Designing an antibody Fv against ribosomal protein uL22c

A surface that mixes charged and hydrophobic side chains poses a double problem: a binder must cover the greasy patches without stranding charges away from water or a polar partner. The target here, large ribosomal subunit protein uL22c from Cryptomeria japonica, presents such a surface.

Target sequence: MNRASTRKIRAVAKHVRMSSNKARRVAHQLRGCTYMEALSILNWMPHRACYPILKVLRSAAANAYHNMGIDKGFLFVLMAEVNEGPIFKRFRPRARGRGYPIQKPTCHISITLEDVTDSNSIMVKK

Starting Fv: VH: QVQLVQSGAEVKKPGASVKVSCKAFGYTFTSYSIHWVRQAPGQGLEWVGWINPKSGFANYAQKFQGRVTMTRDTSISTAYMELSRLRSDDTAVYYCARWNYGLLAFDIWGQGTMVTVSS VL: DIQMTQSPSSVSASVGDRVTIACRASESISRVLNWYQQRPGKAPQLLIYAASKLQSGVPSRFSGSGSGTDFTLTINSLQPEDFATYYCQQGYDFPLTFGGGTKLEIK

Structure prediction before any mutation:
């Protein structure tokens, strides 16, 4: 039985405390990589966004194993998306006087994995 | 006709560097990773490392870390492997190979480049 | 690192024989196990991927089996062109690793 429409596994981290643009640059690098390749990239890049993206990637792989029995060796990154979240406004006090406003951007990180063995589209990649 | 064509044989002295090229034909170069595998005379196959041609990201086996650099030029569909501080035990045939994500295997290999390191 | 152990290191057989080559991984690699044929003076060529699936153009006398740690390549009805060295390779985790090879000599 063909289950191609149900072989996508998604995980999301909401309200990650960093700008969407910074996170998106890292996430873009993962599209069309196998799970193994994506881990290699995230462990190598000296970028603050790598850690929260790595957590989402591992969560999606854990979901694939537990929910669908798909071994991580057969997964590839179909989608890696970052959307803008709310901007938290904070007030930073200073000595000798009044502080000033600061903005703390957030984003939402979404990763979708697919089983590489059941999809012809994986052979074309990207 | 999908193929990988490598540069010609090299003879080097210990301490020198070598740069081997691997040109891709008949497929979209940036859609598949390129790996490098070597084979010393009479010996088995040893994985050296890989490069993602789209991003330029490369990663190496620990044995080669610090001595190997993998690069590419997407405008001419060519990958490169440079190995520095050569030793006599680096004498080997060096292959480039395409990793096919649909198979999780090396489906296309270059013809190999013999690198000989001798005093 | 995942170590791949092949046995035997060499085998001598006659045309028409059935030959079996074993490959063992030091930890589970699921079914991400490939077999390559290397003829003398040539680059390796993919025979089998995902433990048991034949690459396009590979004769049906080749078959593969196994999962987890223990894998087998079988050649039924050996032909003269099968004289080569055979390598298993795991694609499950970095660094990618190969078995030591099995040289098949035809009498």
């Amino acid at each position: 039985m063909n289950r191609a429409s149900t072989r996508k596994i998604r995980a999301v981290a909401k309200h990650v405390r960093m700008s969407s643009n910074k996170a998106r640059r890292v996430a873009h690098q993962l599209r069309g990589c196998t799970y193994m390749e994506a881990l290699s990239i995230l462990n190598w890049m000296p970028h603050r966004a790598c850690y929260p993206i790595l957590k989402v990637l591992r969560s999606a792989a854990a979901n694939a194993y537990h929910n669908m029995g798909i071994d991580k060796g057969f997964l590839f990154v179909l989608m890696a998306e970052v959307n803008e979240g709310p901007i938290f406004k904070r007030f930073r006090p200073r000595a000798r006087g009044r502080g000033y406003p600061i903005q703390k951007p957030t984003c939402h990180i979404s990763i979708t994995l697919e089983d590489v063995t059941d999809s012809n589209s994986i052979m074309v990649k990207k | 006709q999908v193929q990988l064509v490598q540069s010609g044989a090299e003879v080097k002295k210990p301490g020198a560097s070598v740069k081997v090229s691997c040109k891709a034909f008949g497929y979209t170069f940036t859609s598949y990773s390129i790996h490098w595998v070597r084979q010393a005379p009479g010996q088995g196959l040893e994985w050296v490392g890989w490069i993602n041609p789209k991003s330029g990201f490369a990663n190496y086996a620990q044995k080669f870390q610090g001595r190997v650099t993998m690069t590419r030029d997407t405008s001419i569909s060519t990958a490169y492997m440079e190995l520095s501080r050569l030793r006599s035990d680096d004498t080997a045939v060096y292959y480039c190979a395409r990793w096919n994500y649909g198979l999780l295997a090396f489906d296309i290999w270059g013809q190999g480049t013999m690198v000989t390191v001798s005093s | 690192d995942i170590q791949m152990t092949q046995s035997p290191s060499s085998v001598s057989a006659s045309v028409g024989d059935r030959v079996t080559i074993a490959c063992r991984a030091s930890e589970s690699i699921s079914r991400v196990l490939n077999w390559y044929q290397q003829r003398p003076g040539k680059a390796p060529q993919l025979l089998i991927y995902a433990a048991s699936k034949l690459q396009s153009g590979v004769p049906s006398r080749f078959s593969g089996s196994g999962s987890g740690t223990d894998f087998t390549l079988t050649i039924n009805s050996l032909q003269p062109e099968d004289f080569a060295t055979y390598y298993c390779q795991q694609g499950y985790d970095f660094p990618l690793t190969f078995g030591g090879g099995t040289k098949l000599e035809i009498k």

All structures are computed, and every effect on binding is a prediction that no experiment has tested. Antibody residues are marked VH or VL and numbered sequentially along each chain; unmarked residues belong to the target. Each candidate is made from and compared with the template, the best design so far.

What does VH Tyr101Leu do, given that this CDR-H3 tyrosine lies against Thr34 and Glu37 and hydrogen-bonds to the latter? The candidate ranks about the same, and the template stays. Leucine keeps Thr34 and trades Glu37 for Phe76, Val116 and Ile122, so hydrophobic contact may offset the lost bond.

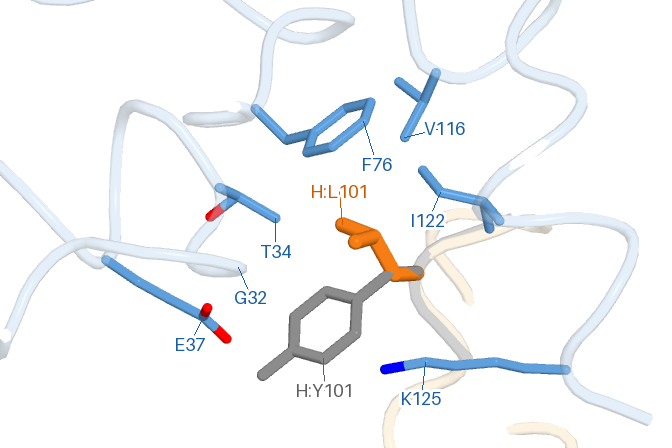
VH Tyr101Leu near Thr34, Glu37, Phe76, Val116 and Ile122, with the old side chain gray, the new one orange and target residues blue. In every panel, a dashed line is a polar contact in that particular model; only those that persist from model to model count as bonds in the text.

VH Lys54 sits near the like charge of Lys126, and VL Arg31 rests on Phe74. How do VH Lys54Gln and VL Arg31Phe fare together? They rank worse and are dropped. The modeled complex is too uncertain to explain why, and neither change can be blamed alone.

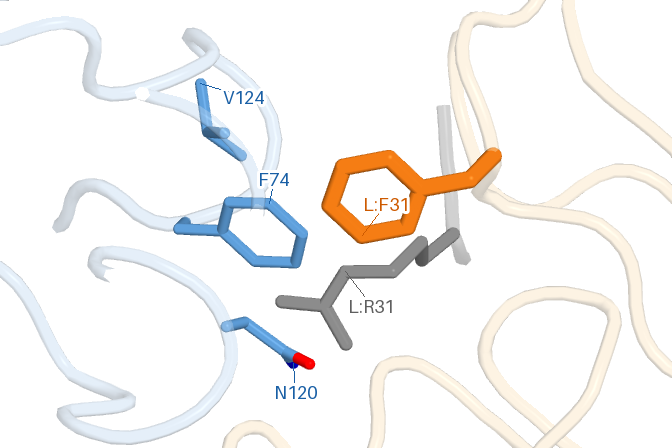
VL Arg31Phe, shown with Phe74, Asn120 and Val124.

What if VH Tyr101Thr replaces the ring beside Thr34 and Glu37 with a small polar side chain? This candidate ranks far better and becomes the template. Threonine retains only the Thr34 contact, so the contacts do not explain the gain. Possibly it fits this arrangement of the loop more easily than the larger tyrosine or leucine.

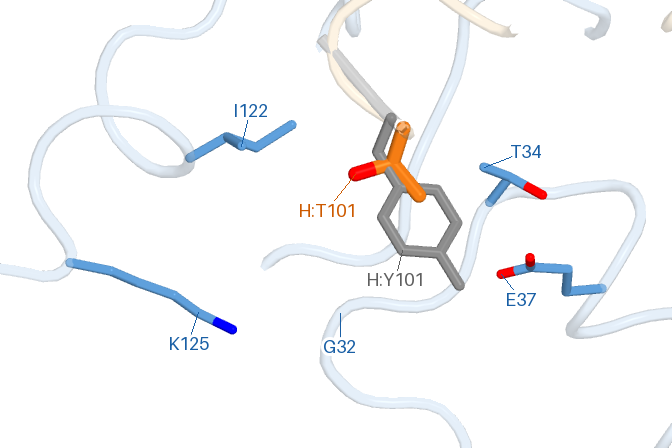
VH Tyr101Thr, shown with Gly32, Thr34 and Glu37.

In CDR-H3, VH Trp99 only grazes Glu37, and VH Asn100 has no lasting target contact. What comes of VH Trp99Arg with VH Asn100Lys? The pair ranks better, and both are carried forward. VH Arg99 forms a salt bridge with Glu37, meets Thr34 and hydrogen-bonds to the Gly32 backbone, while VH Lys100 finds no steady partner. The antibody shifts on the target, bringing VH His35 into a hydrogen bond with Glu37 and taking VH Leu104 off Phe74. Charge pairing is a plausible cause, though neither change is tested alone.

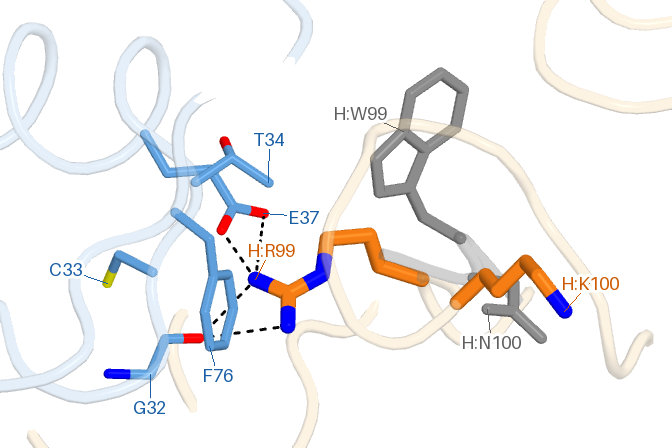
VH Trp99Arg and VH Asn100Lys, shown with Gly32, Thr34 and Glu37.

Does VH Asn59Ser matter, at a CDR-H2 position that just brushes Ser40 and Trp44? It ranks slightly worse and is not kept. Serine retains only the faint touch on Ser40. Elsewhere, losses that include the bond from VH His35 to Glu37 may outweigh new VL contacts with Asn120.

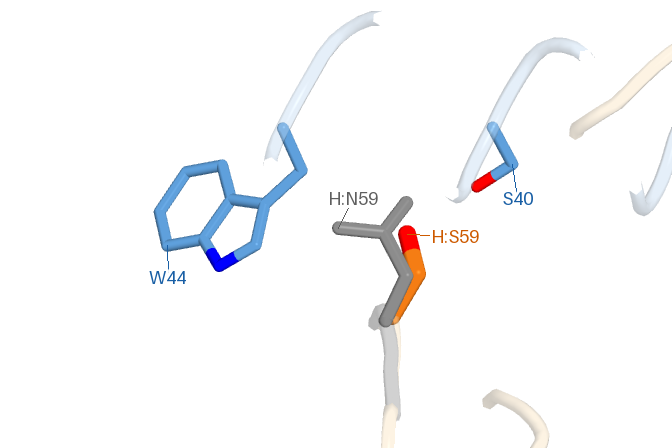
VH Asn59Ser beside Ser40 and Trp44.

VH Thr101 now leans on Ile122. What happens when VH Thr101Tyr restores the original residue? The candidate ranks better and takes over as the template. Tyrosine now lies against Phe76 and hydrogen-bonds to Glu114, both in target strands. The shifted pose seems to offer its ring and hydroxyl a more suitable site, which would explain the reversed preference.

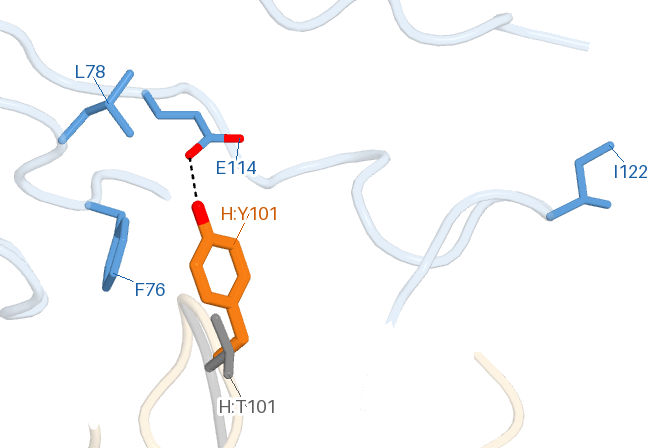
VH Thr101Tyr among Phe76, Leu78, Glu114 and Ile122.

How does VH Tyr101Val compare, putting a short branched side chain where tyrosine meets Phe76 and Glu114? It ranks worse, so tyrosine stays. Valine touches Phe76, Ile122 and Val124 but cannot hydrogen-bond to Glu114, suggesting that hydrophobic contact alone is a poor substitute in this pose.

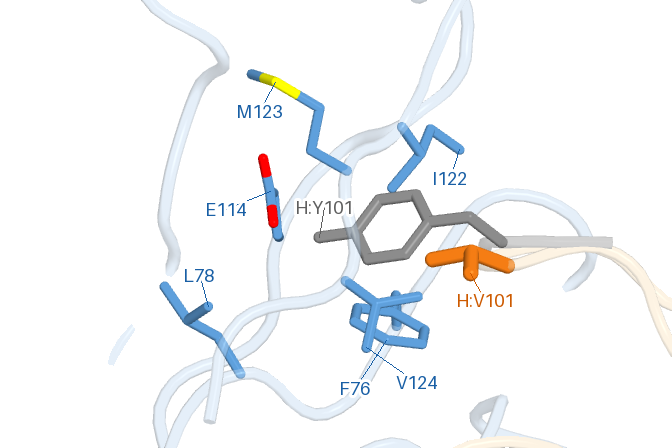
VH Tyr101Val, shown with Phe76, Glu114, Ile122 and Val124.

VH Lys100 has no regular partner, while VL Val32 covers Gly73 and Phe74. Where does VH Lys100Ile with VL Val32Ala land? It ranks about level with the template, which is retained. Isoleucine skims Ile122, and alanine keeps Phe74 but loses Gly73. New CDR-H1 bonds to the backbone of Lys125 and Lys126 may balance bonds lost at Glu37 and Gln29.

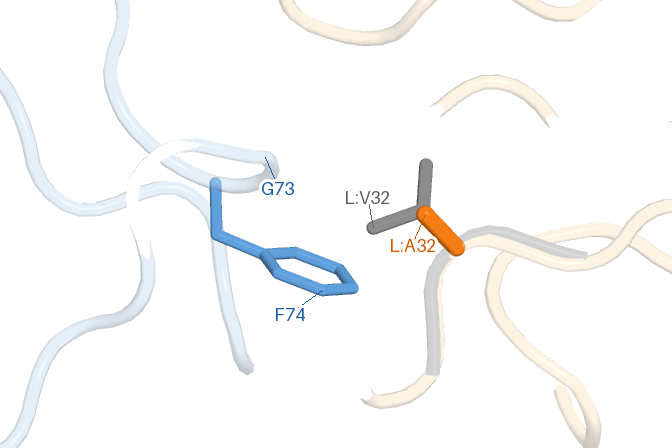
VL Val32Ala beside Gly73 and Phe74.

What follows from VL Arg31Lys, which exchanges one positive side chain for another next to Phe74? The ranking hardly moves, and arginine stays. Lysine also rests on the ring, so either long side chain appears to serve.

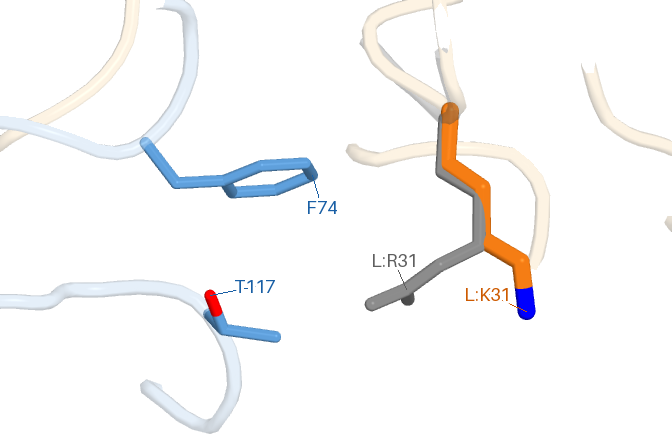
VL Arg31Lys, shown with Phe74 and Thr117.

VL Ser30 in CDR-L1 touches Asp71. What is the effect of VL Ser30Lys? The candidate ranks about the same and is set aside. Lysine contacts Asp71 without forming a salt bridge, and VL Tyr92 loses its hold on that aspartate. Merely placing opposite charges close together seems insufficient.

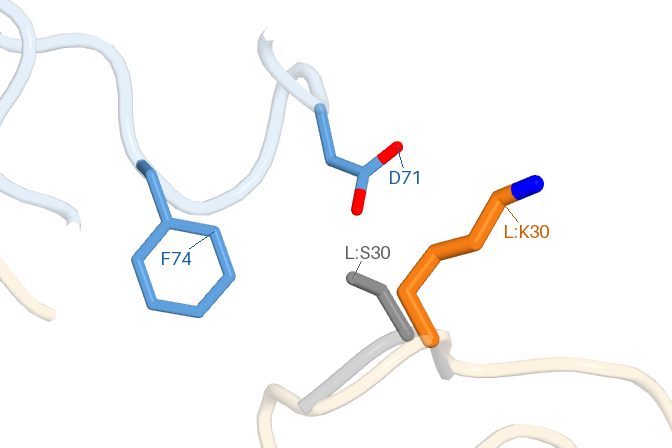
VL Ser30Lys near Asp71 and Phe74.

VH Trp50 lies against Glu37 and Ile41, while VL Tyr92 contacts Asp71 and Lys72 and hydrogen-bonds to the former. How does VH Trp50His with VL Tyr92Lys rank? Worse, and both are discarded. The new lysine forms a salt bridge with Asp71, but histidine scarcely reaches Glu37 and loses Ile41, and VH His35 no longer bonds to Glu37. Looser packing around that glutamate may be the cost, although the two changes cannot be separated.

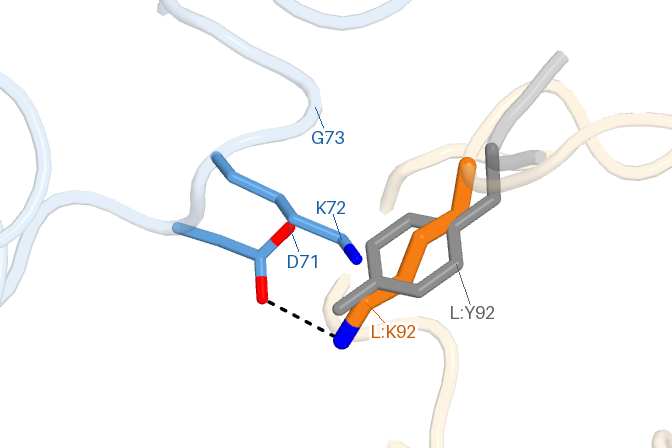
VL Tyr92Lys, shown with Asp71, Lys72 and Gly73.

VH Tyr32 makes no consistent contact, and VH Leu104 adjoins Glu37. What results from VH Tyr32Gln plus VH Leu104Tyr? This candidate ranks far worse, leaving the template in place. Glutamine reaches Met123, and the new tyrosine spreads over Thr34, Met36 and Glu37, bonding to Thr34 and the Glu37 backbone. However, VH His35, VH Trp50 and VH Asn52 lose interactions with Glu37, Ile41 and Gln29, respectively. The larger ring may displace established partners, though the glutamine could also contribute.

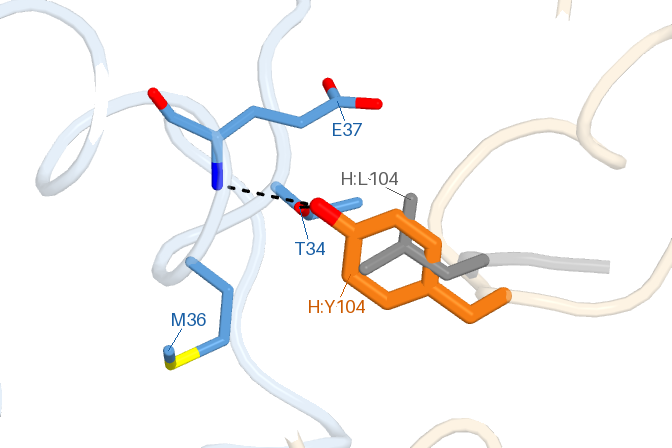
VH Leu104Tyr beside Thr34, Met36 and Glu37.

What about VL Tyr49Leu, at a framework position that hydrogen-bonds to Asn120? Its rank is essentially unchanged, and it is not adopted. Leucine makes only glancing contact with Asn120, suggesting that the bond matters little or that new CDR-H2 contacts with Trp44 and Met45 compensate.

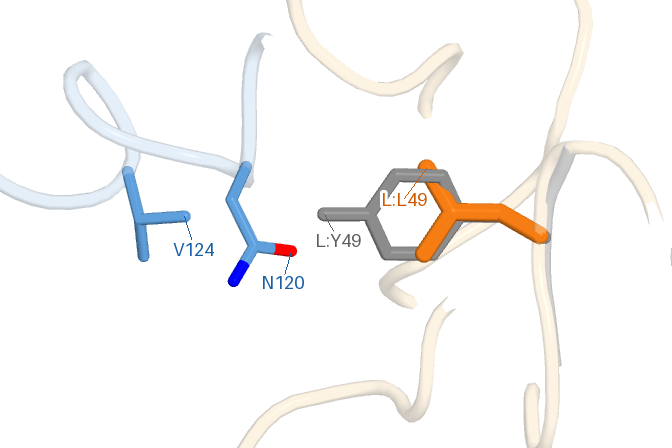
VL Tyr49Leu, shown with Asn120 and Val124.

With VH Tyr101 engaging Phe76 and Glu114, and VL Val32 covering Gly73 and Phe74, what do VH Tyr101Ile and VL Val32Ser bring? Together they rank worse, and neither is kept. Isoleucine contacts Ile122 instead, serine only brushes Gly73 and Phe74, and VL Tyr92 lets go of Asp71. Losing the Glu114 bond would fit the earlier valine result, but poorer cover of Phe74 may matter too.

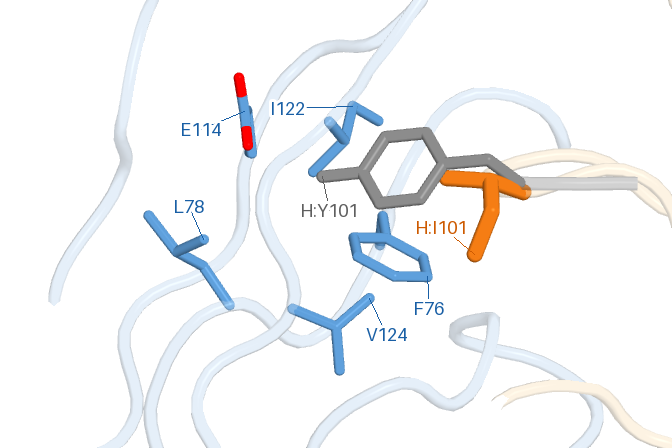
VH Tyr101Ile among Phe76, Glu114 and Ile122.

How does the design respond to VL Leu54Gln, at a CDR-L2 position without sustained target contact? It ranks much as before, and the template stands. Glutamine does not engage the target either, which probably explains the indifference despite some added VH contacts.

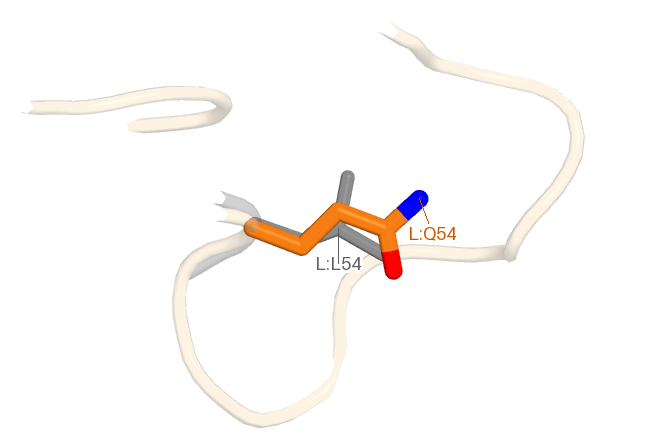
VL Leu54Gln, with no target residue near enough to be drawn.

The best design overall carries VH Trp99Arg and VH Asn100Lys, with VH Tyr101 restored, and ranks far better than the start in predicted binding.

Its sequence: VH: QVQLVQSGAEVKKPGASVKVSCKAFGYTFTSYSIHWVRQAPGQGLEWVGWINPKSGFANYAQKFQGRVTMTRDTSISTAYMELSRLRSDDTAVYYCARRKYGLLAFDIWGQGTMVTVSS VL: DIQMTQSPSSVSASVGDRVTIACRASESISRVLNWYQQRPGKAPQLLIYAASKLQSGVPSRFSGSGSGTDFTLTINSLQPEDFATYYCQQGYDFPLTFGGGTKLEIK

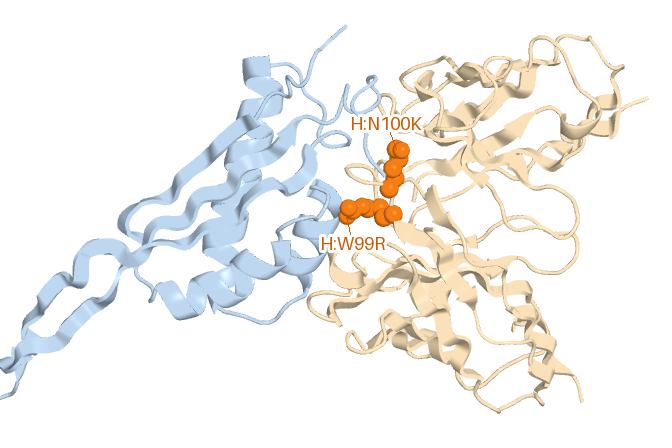
The whole final complex, with the target pale blue, the binder pale orange and the changed side chains, VH Arg99 and VH Lys100, as orange spheres.

The predictions favor a binder that surrounds Glu37 with complementary partners: a positive arginine at VH 99, introduced together with VH Lys100, hydrogen bonds from VH Ser33 and VH His35, and packing from VH Trp50 and VH Leu104. The aromatic rings of VH Phe57 and VL Phe94 cover the neighboring helical surface from Met36 to Trp44. In this pose, VH 101 does best with tyrosine, which reaches both Phe76 and Glu114. Hydrophobic VH Leu103 and VL Val32 cover Phe74, while VL Tyr92 hydrogen-bonds to Asp71.

The models tolerate the single changes tried at VL 30, 31, 49 and 54 without rewarding them. They disfavor threonine or valine at VH 101 once the pose has shifted, as well as the pairs that shrink VH Trp50, enlarge VH Leu104 or remove the charges at VH 54 and VL 31. Above all, they argue against gaining new contacts at the expense of the packing and hydrogen bonds around Glu37.